# An antibody Fv against a cyanobacterial DUF29 protein

The starting design was an antibody Fv, with a heavy chain (HC) and a light chain (LC), that had no reliably modelled position on its target, a DUF29 domain-containing protein from Cyanophyceae. Nothing here was measured: structures and effects on binding alike were a prediction model's estimates, presumably reasonable ones.

Target sequence: MEELLILKELLHEGKVSEALELVEELEEMSKSDKLNKIFSYGIIVLLHLIKRAAEKRSTKSWETSIFNSVKQIQRTNQRPKGKGYYLQEDELLETLEDAYESALRKAALEAFEGGYTADELCNLVNQDAVIREAMDLILGREN

Starting design: VH: QVQLLESGAELARPGASVKLSCKASGYTFTSSIMQWVRQRPGQGLEWIGAINPNFGAKRYSQKFKGKATLTADTSSSTASMQLSSLASEDSAVYYCARTRFFKSYWGQGTSVTVSS VL: DIQMTQSPSSLSASLGGKVTITCKANQDIKKLVAWYQHKPGKGPRLLIYYGSSLQSGISSRFSGSGSGRDYSFSISNLEPEDAATYYCLQTWTNLRTFGGGTKLEIK

Backbone model:
Amino acid sequence: MEELLILKELLHEGKVSEALELVEELEEMSKSDKLNKIFSYGIIVLLHLIKRAAEKRSTKSWETSIFNSVKQIQRTNQRPKGKGYYLQEDELLETLEDAYESALRKAALEAFEGGYTADELCNLVNQDAVIREAMDLILGREN
Amino acid sequence: QVQLLESGAELARPGASVKLSCKASGYTFTSSIMQWVRQRPGQGLEWIGAINPNFGAKRYSQKFKGKATLTADTSSSTASMQLSSLASEDSAVYYCARTRFFKSYWGQGTSVTVSS
Amino acid sequence: DIQMTQSPSSLSASLGGKVTITCKANQDIKKLVAWYQHKPGKGPRLLIYYGSSLQSGISSRFSGSGSGRDYSFSISNLEPEDAATYYCLQTWTNLRTFGGGTKLEIK
């Protein structure tokens, strides 16, 4: 990683202030990357929860996708060395609400073999209930 | 800052229609569901219905089907409710509310008075 | 159709005291319950969402609990400004339902 080599050189030259600025920049980039990953996995979680709610059924494939995507969100959100989380609960809620539109549009293409528009699917599925279920899965909360 | 500005008080005769408006600011209008609620004098809150401005999806409580019609105009960030065939029992304060994350922000309320 | 039975319909309590209000649903609503405060001339104010989560900016004197069909809301260390009508709201379905309300008076 070229940035780590630059950081090493700055430290070798005694440029501590410049090294700290680079560390801060790398942290900002890392949080932005984490947020984007959580958003993307959030779409997958919500997509399958919407289909499950709309069709009143599930499949092993859907449950696996939910499980794997929840695990990826949890891993992505955990800071190294037990130093907490990148996104707090309120930031996770915002991220899932922002992802919901994309998830609903994708679900409309898939649910009932594409037999519903997003408008129609929106009426079949309670957004509050879907987002709450996703949050419970991500936070490890009991129903 | 989220603000919901509801239209002014309405005085109507029985059988008439009124249209109440709720202008939203301080958030992306299409990102949240707009709820409508009323309170008749001396009574509790009654949920009327909701509209998703992004998809146009609408929901009505059974009591208000045929009474209320919800619309949304994304170009003006305004949700509207038309109340038809007004009767004295429709005299109430009517609220709009924006909801996000189970959280809500409410308008100040619009008084509708139906009298002969 | 989900029914929310809220009790009591009215309450009187002293400053510094504690009150508890209940709502019972006619089916499991999976903790999708909100609690609102409503004062005349103002829009309702959200206090508690998801059964027990405190809305940002709301005093921790307000609390909620419950599961399944049975939900409770409490106010501790009552203050004069707590005089209001309180409502539960189920959000488990797209056809949301308020409880009948509880008018709280402070002596």

Residues were numbered sequentially along each chain, not by an antibody scheme. Each mutant was built on the best design so far, the incumbent, and compared with it.

## CDR-L3 and CDR-L1

LC N94T put a branched hydroxyl side chain in place of an amide in CDR-L3, where Asn94 had no known partner. What it produced was weaker predicted binding. The mutant's position was also uncertain, so contacts offered no explanation.

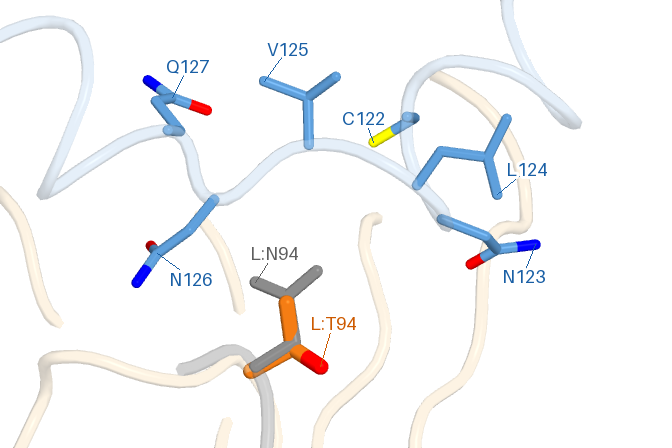
LC N94T near target residues Cys122 to Gln127, with the old side chain gray, the new one orange and the target's residues blue. The close-ups each come from a single predicted structure, whose polar contacts are dashed; a bond that most other predictions lack is treated as absent in the text.

LC K30D reversed the charge of Lys30 in CDR-L1, whose contacts were likewise unknown. With this replacement, the target was expected to find the Fv a looser partner. The pose stayed unresolved, although added negative charge may have suited this acidic target poorly.

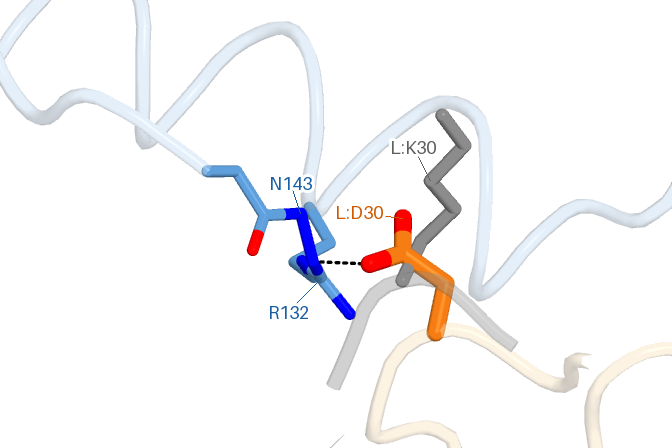
LC K30D with target Arg132 and Asn143.

## The heavy-chain loops

HC T30S removed a methyl group from CDR-H1 while keeping the hydroxyl. The computed call was worse. Neither residue could be placed against the target, and the cause was unclear.

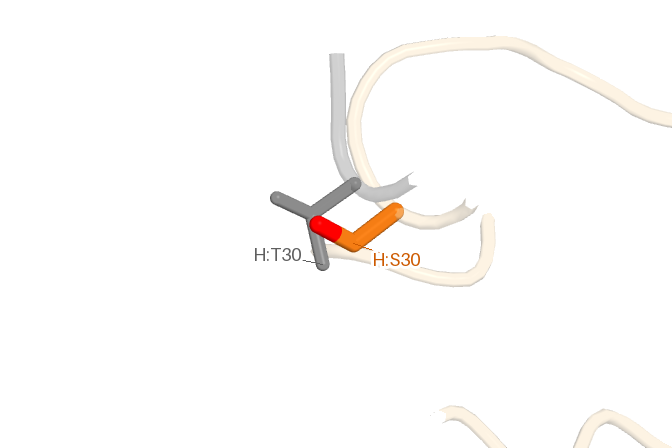
HC T30S, with no target residue near enough to draw.

HC K58T exchanged a long, positive CDR-H2 side chain for a short, neutral one. Introducing it lowered the predicted affinity. The loss of charge may have mattered, but there was no dependable pose to check this against.

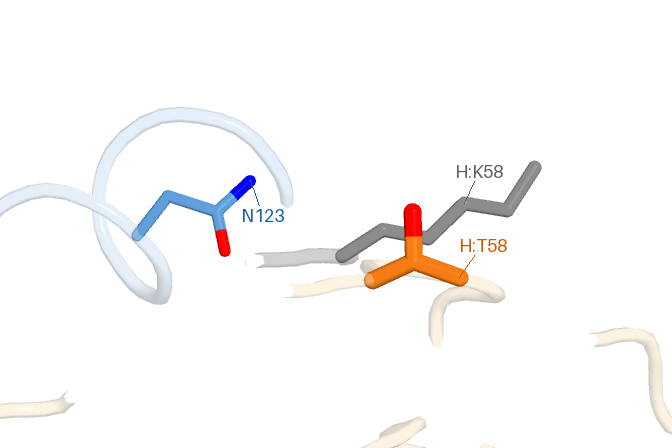
HC K58T with target Asn123.

HC R100G removed the side chain of Arg100 in CDR-H3, another residue without an established partner. The modelled complex was likely looser than the incumbent's, and its arrangement remained doubtful. Glycine both gave up a charge and allowed more backbone freedom, and either could have been costly.

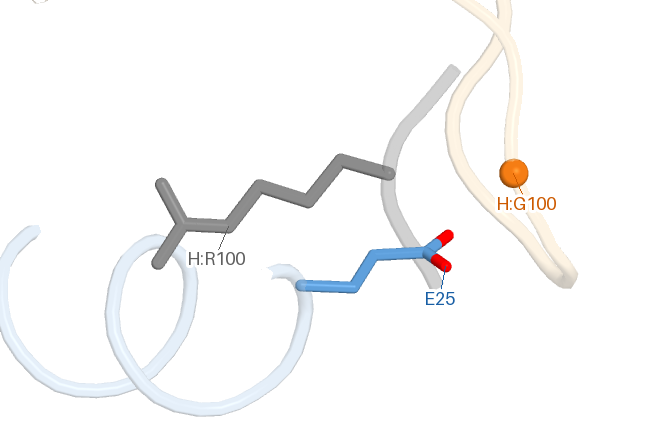
HC R100G with target Glu25, the old binder laid onto the new pose.

HC N54Q lengthened a CDR-H2 amide by one carbon. The result was weaker predicted binding, with no trustworthy contacts before or after to account for it.

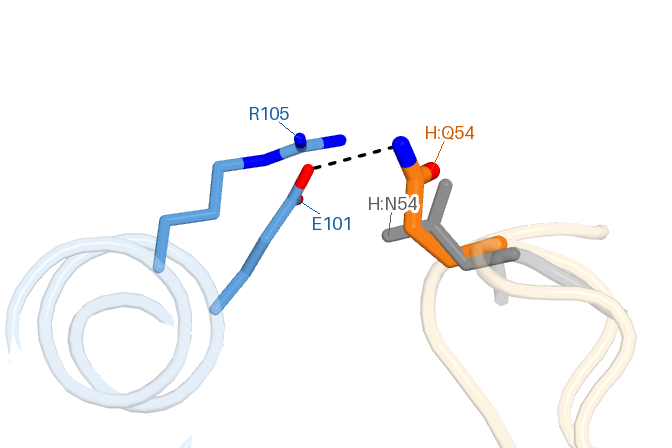
HC N54Q with target Glu101 and Arg105.

## CDR-L3

LC N94E introduced an acid at Asn94. The target was predicted to find this mutant a looser partner, and no clear pose emerged. Since threonine had also lost here, giving up the asparagine may have mattered more than gaining a charge.

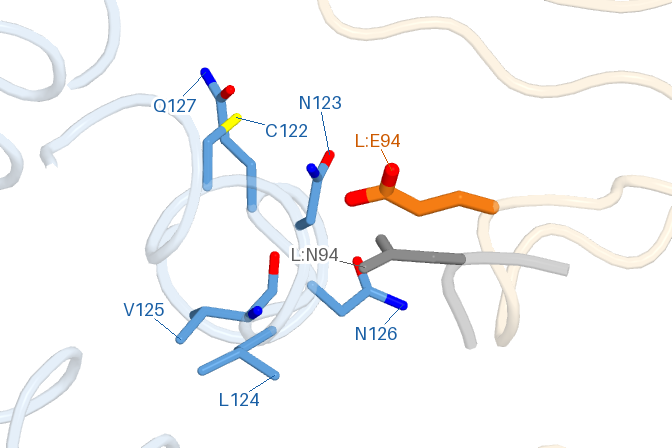
LC N94E near target residues Cys122 to Gln127.

LC R96F replaced a positive side chain, of unknown contacts, with an uncharged aromatic ring. The prediction came out worse. The Fv still had no settled position, so blaming the lost charge was only a guess.

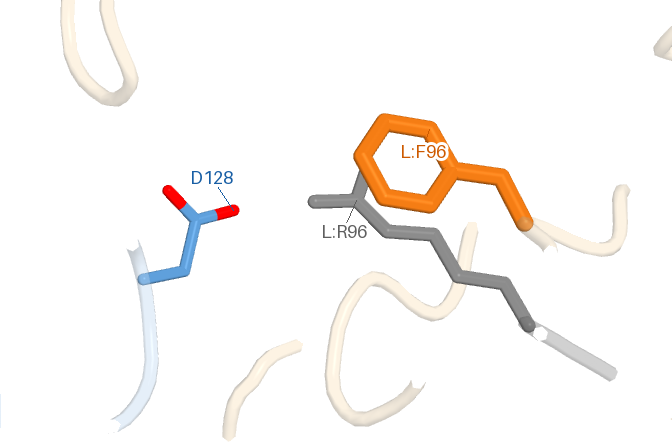
LC R96F with target Asp128.

## CDR-H2 and CDR-H3

HC F55Y and HC F102L came together, adding a hydroxyl to a CDR-H2 ring and making a CDR-H3 ring aliphatic. Introducing the pair reduced the computed affinity. Contacts were uncertain throughout, and neither replacement could be singled out.

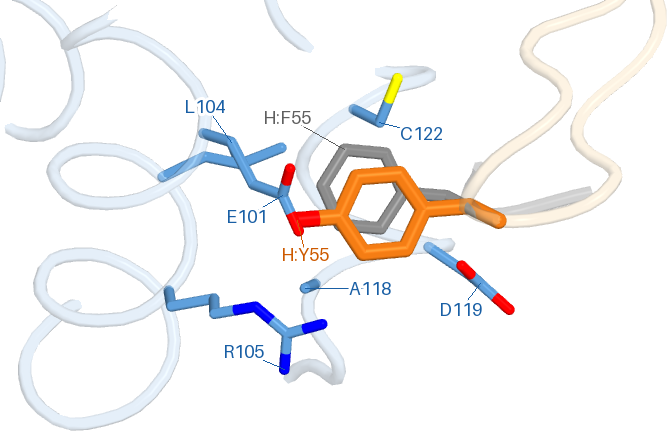
HC F55Y with target Glu101, Leu104, Arg105, Ala118, Asp119 and Cys122.

HC N54I made the polar Asn54 branched and hydrophobic. The resulting complex was predicted to be looser than the incumbent's, again without a reliable pose. Taken with the glutamine result, this hinted that both length and polarity mattered here.

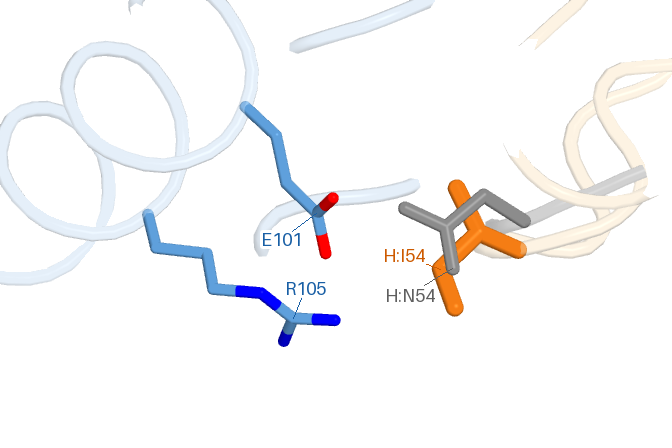
HC N54I with target Glu101 and Arg105.

HC T99N exchanged Thr99, at the base of CDR-H3 and without known contacts, for an amide. What it produced was tighter predicted binding, and the mutant became the incumbent. The Fv now had a defined pose, yet HC Asn99 made no consistent contact with the target. The effect was presumably indirect, perhaps through the shape of the loop.

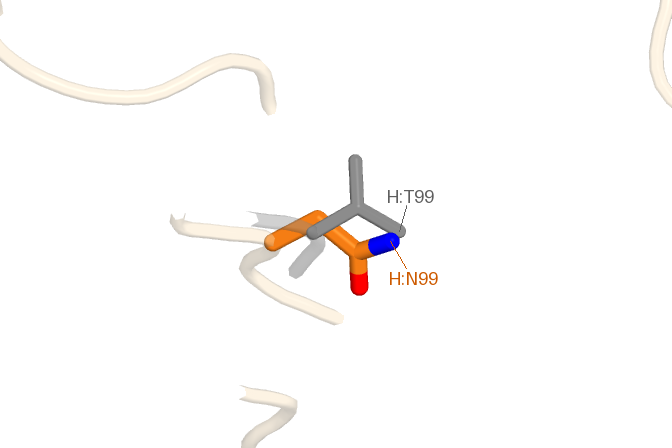
HC T99N, with no target residue near enough to draw.

HC F55L replaced a ring that, in this pose, lay against target Glu101, Leu104, Arg105, Ala118 and Asp119. The target was expected to find the mutant a tighter partner, and the replacement was kept. HC Leu55 retained target Glu101, Ala118 and Asp119, left Leu104 and Arg105, and reached Cys122. A smaller aliphatic group may have fitted better beside the target's alanine and cysteine.

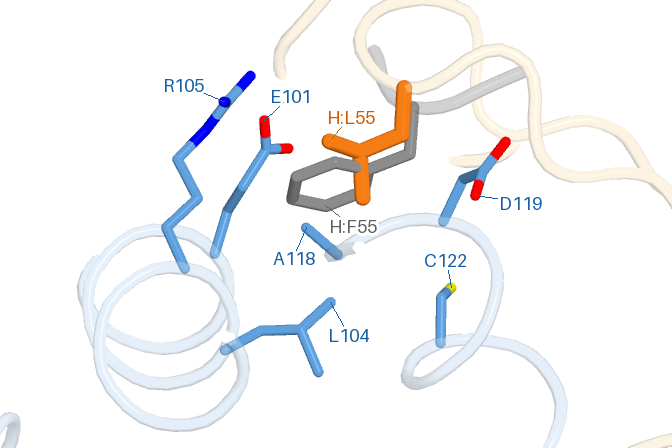
HC F55L with target Glu101, Leu104, Arg105, Ala118, Asp119 and Cys122.

## The surface around target Glu101 and Cys122

HC T30S and HC N52H were made together. HC Thr30 had only grazed target Glu101, while HC Asn52 had brushed both Glu101 and Cys122. The computed call was better, and both replacements were carried forward.

HC Ser30 remained marginal, whereas HC His52 rested against both target residues. Elsewhere, HC Leu55 lost contact with target Glu101, and HC Arg100 lost a hydrogen bond to the backbone of target Glu94. The imidazole may have filled space that asparagine left open. However, N52H was never tried alone, and T30S had lost alone only in a different background, so the credit could not be divided.

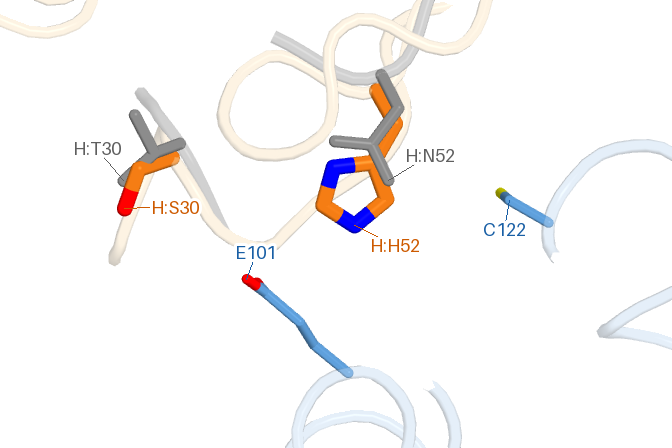
HC N52H and HC T30S with target Glu101 and Cys122.

## CDR-L3 at target Asp128

LC R96Y replaced an arginine that formed a salt bridge with target Asp128. Introducing it lowered the predicted affinity, and the incumbent stayed.

LC Tyr96 hydrogen-bonded to target Asp128 and lay against it, while LC Leu32 and Thr91 lost their packing there. HC Arg100 switched its salt bridge from target Asp98 to Asp128 and touched Gln127, and HC Lys103 met target Glu94. That switch suggested that Asp128 needed a positive partner, which neither tyrosine nor the earlier phenylalanine could supply.

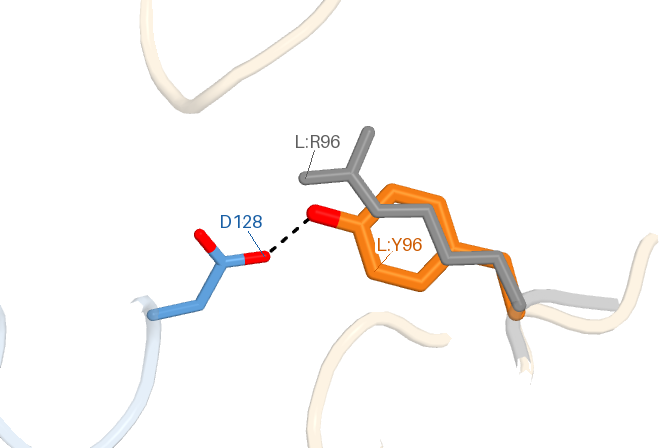
LC R96Y with target Asp128.

## CDR-H1 at target Glu101

HC S31K put a long, positive side chain where Ser31 had hydrogen-bonded to target Glu101. The modelled complex was likely far looser than the incumbent's. HC Lys31 hardly reached the glutamate, and HC Asn54 stopped packing against it. Despite the complementary charge, lysine was probably too long for a spot suited to a short hydroxyl.

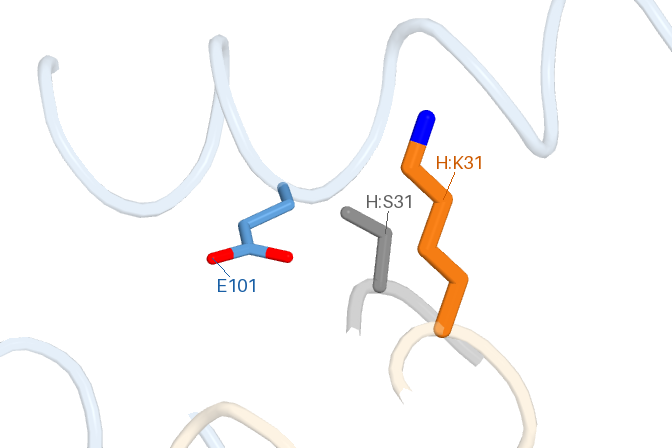
HC S31K with target Glu101.

HC S31R offered a guanidinium group in place of the same serine and its hydrogen bond. What it produced was much weaker predicted binding. HC Arg31 only skimmed target Glu101, while LC Leu32 lost target Asp128 and LC Tyr49 lost target Leu93. Those distant losses suggested that the bulk had shifted the whole Fv.

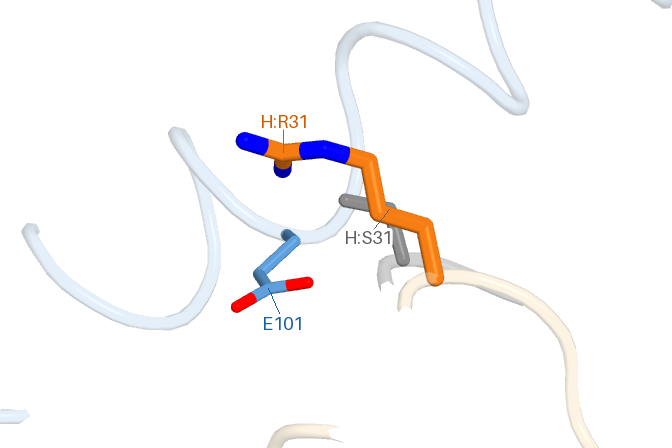
HC S31R with target Glu101.

## The base of CDR-H3

HC N99Q lengthened Asn99, which had no lasting contact with the target. With this replacement, the target was predicted to find the Fv a tighter partner, and it was kept.

HC Gln99 had no steady partner either. However, the HC Phe102 backbone gained a hydrogen bond to target Glu97, LC Thr91 gained one to target Asp128, and LC Asn94 gained one to target Asn126. The LC Trp92 backbone lost its bond to Asn126. Like asparagine, glutamine may have supported the loop better than threonine did, with its extra length helping to seat both chains.

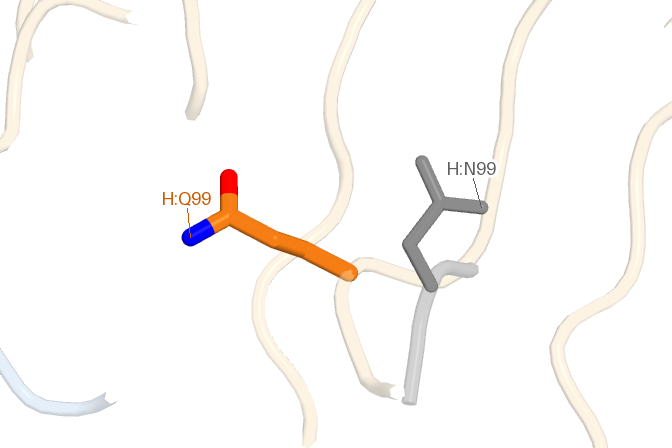
HC N99Q, with no target residue near enough to draw.

## The resulting design

The best design overall carried HC T30S, N52H, F55L and T99Q, with the LC unchanged. It was predicted to bind far better than the start, and its interface was modelled with confidence.

Final design: VH: QVQLLESGAELARPGASVKLSCKASGYTFSSSIMQWVRQRPGQGLEWIGAIHPNLGAKRYSQKFKGKATLTADTSSSTASMQLSSLASEDSAVYYCARQRFFKSYWGQGTSVTVSS VL: DIQMTQSPSSLSASLGGKVTITCKANQDIKKLVAWYQHKPGKGPRLLIYYGSSLQSGISSRFSGSGSGRDYSFSISNLEPEDAATYYCLQTWTNLRTFGGGTKLEIK

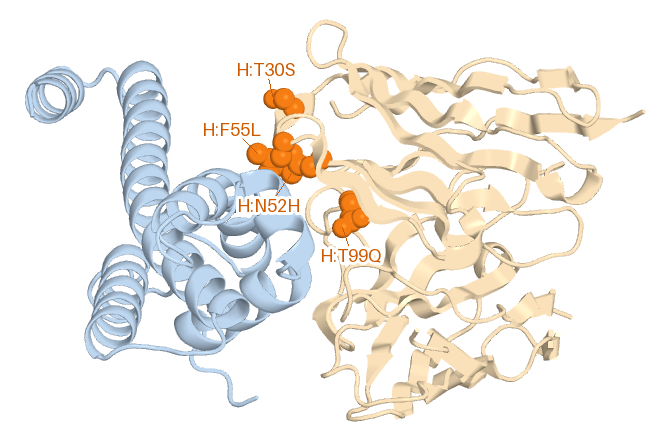
The whole complex, with the target pale blue, the binder pale orange and the side chains that differ from the start as orange spheres.

## What the target wanted

The predictions favored positive charge at specific points on this acidic, mostly helical surface: HC Arg100 against target Glu97 and Asp98, and LC Arg96 against target Asp128. Target Glu101 instead took hydrogen bonds from the short, neutral HC Ser31 and Asn54. LC Asn94 bonded to the target's Asn126 and to its backbone at Asn123 and Val125, while HC Arg59 bonded to Asn123.

For packing, the models favored leucine at HC 55, against target Ala118, Asp119 and Cys122, with HC His52 alongside. HC Phe102, LC Tyr49 and LC Tyr50 covered target Leu93, and LC Leu32 and Trp92 met target Ala129. Behind the contact surface, an amide was preferred at HC 99, glutamine most of all.

The predictions argued most strongly against long, basic side chains at HC 31, and also against aromatic rings at LC 96. Removing HC Arg100 or Lys58, reversing the charge of LC Lys30, or replacing HC Asn54 or LC Asn94 was disfavored too, though only in models whose pose was uncertain.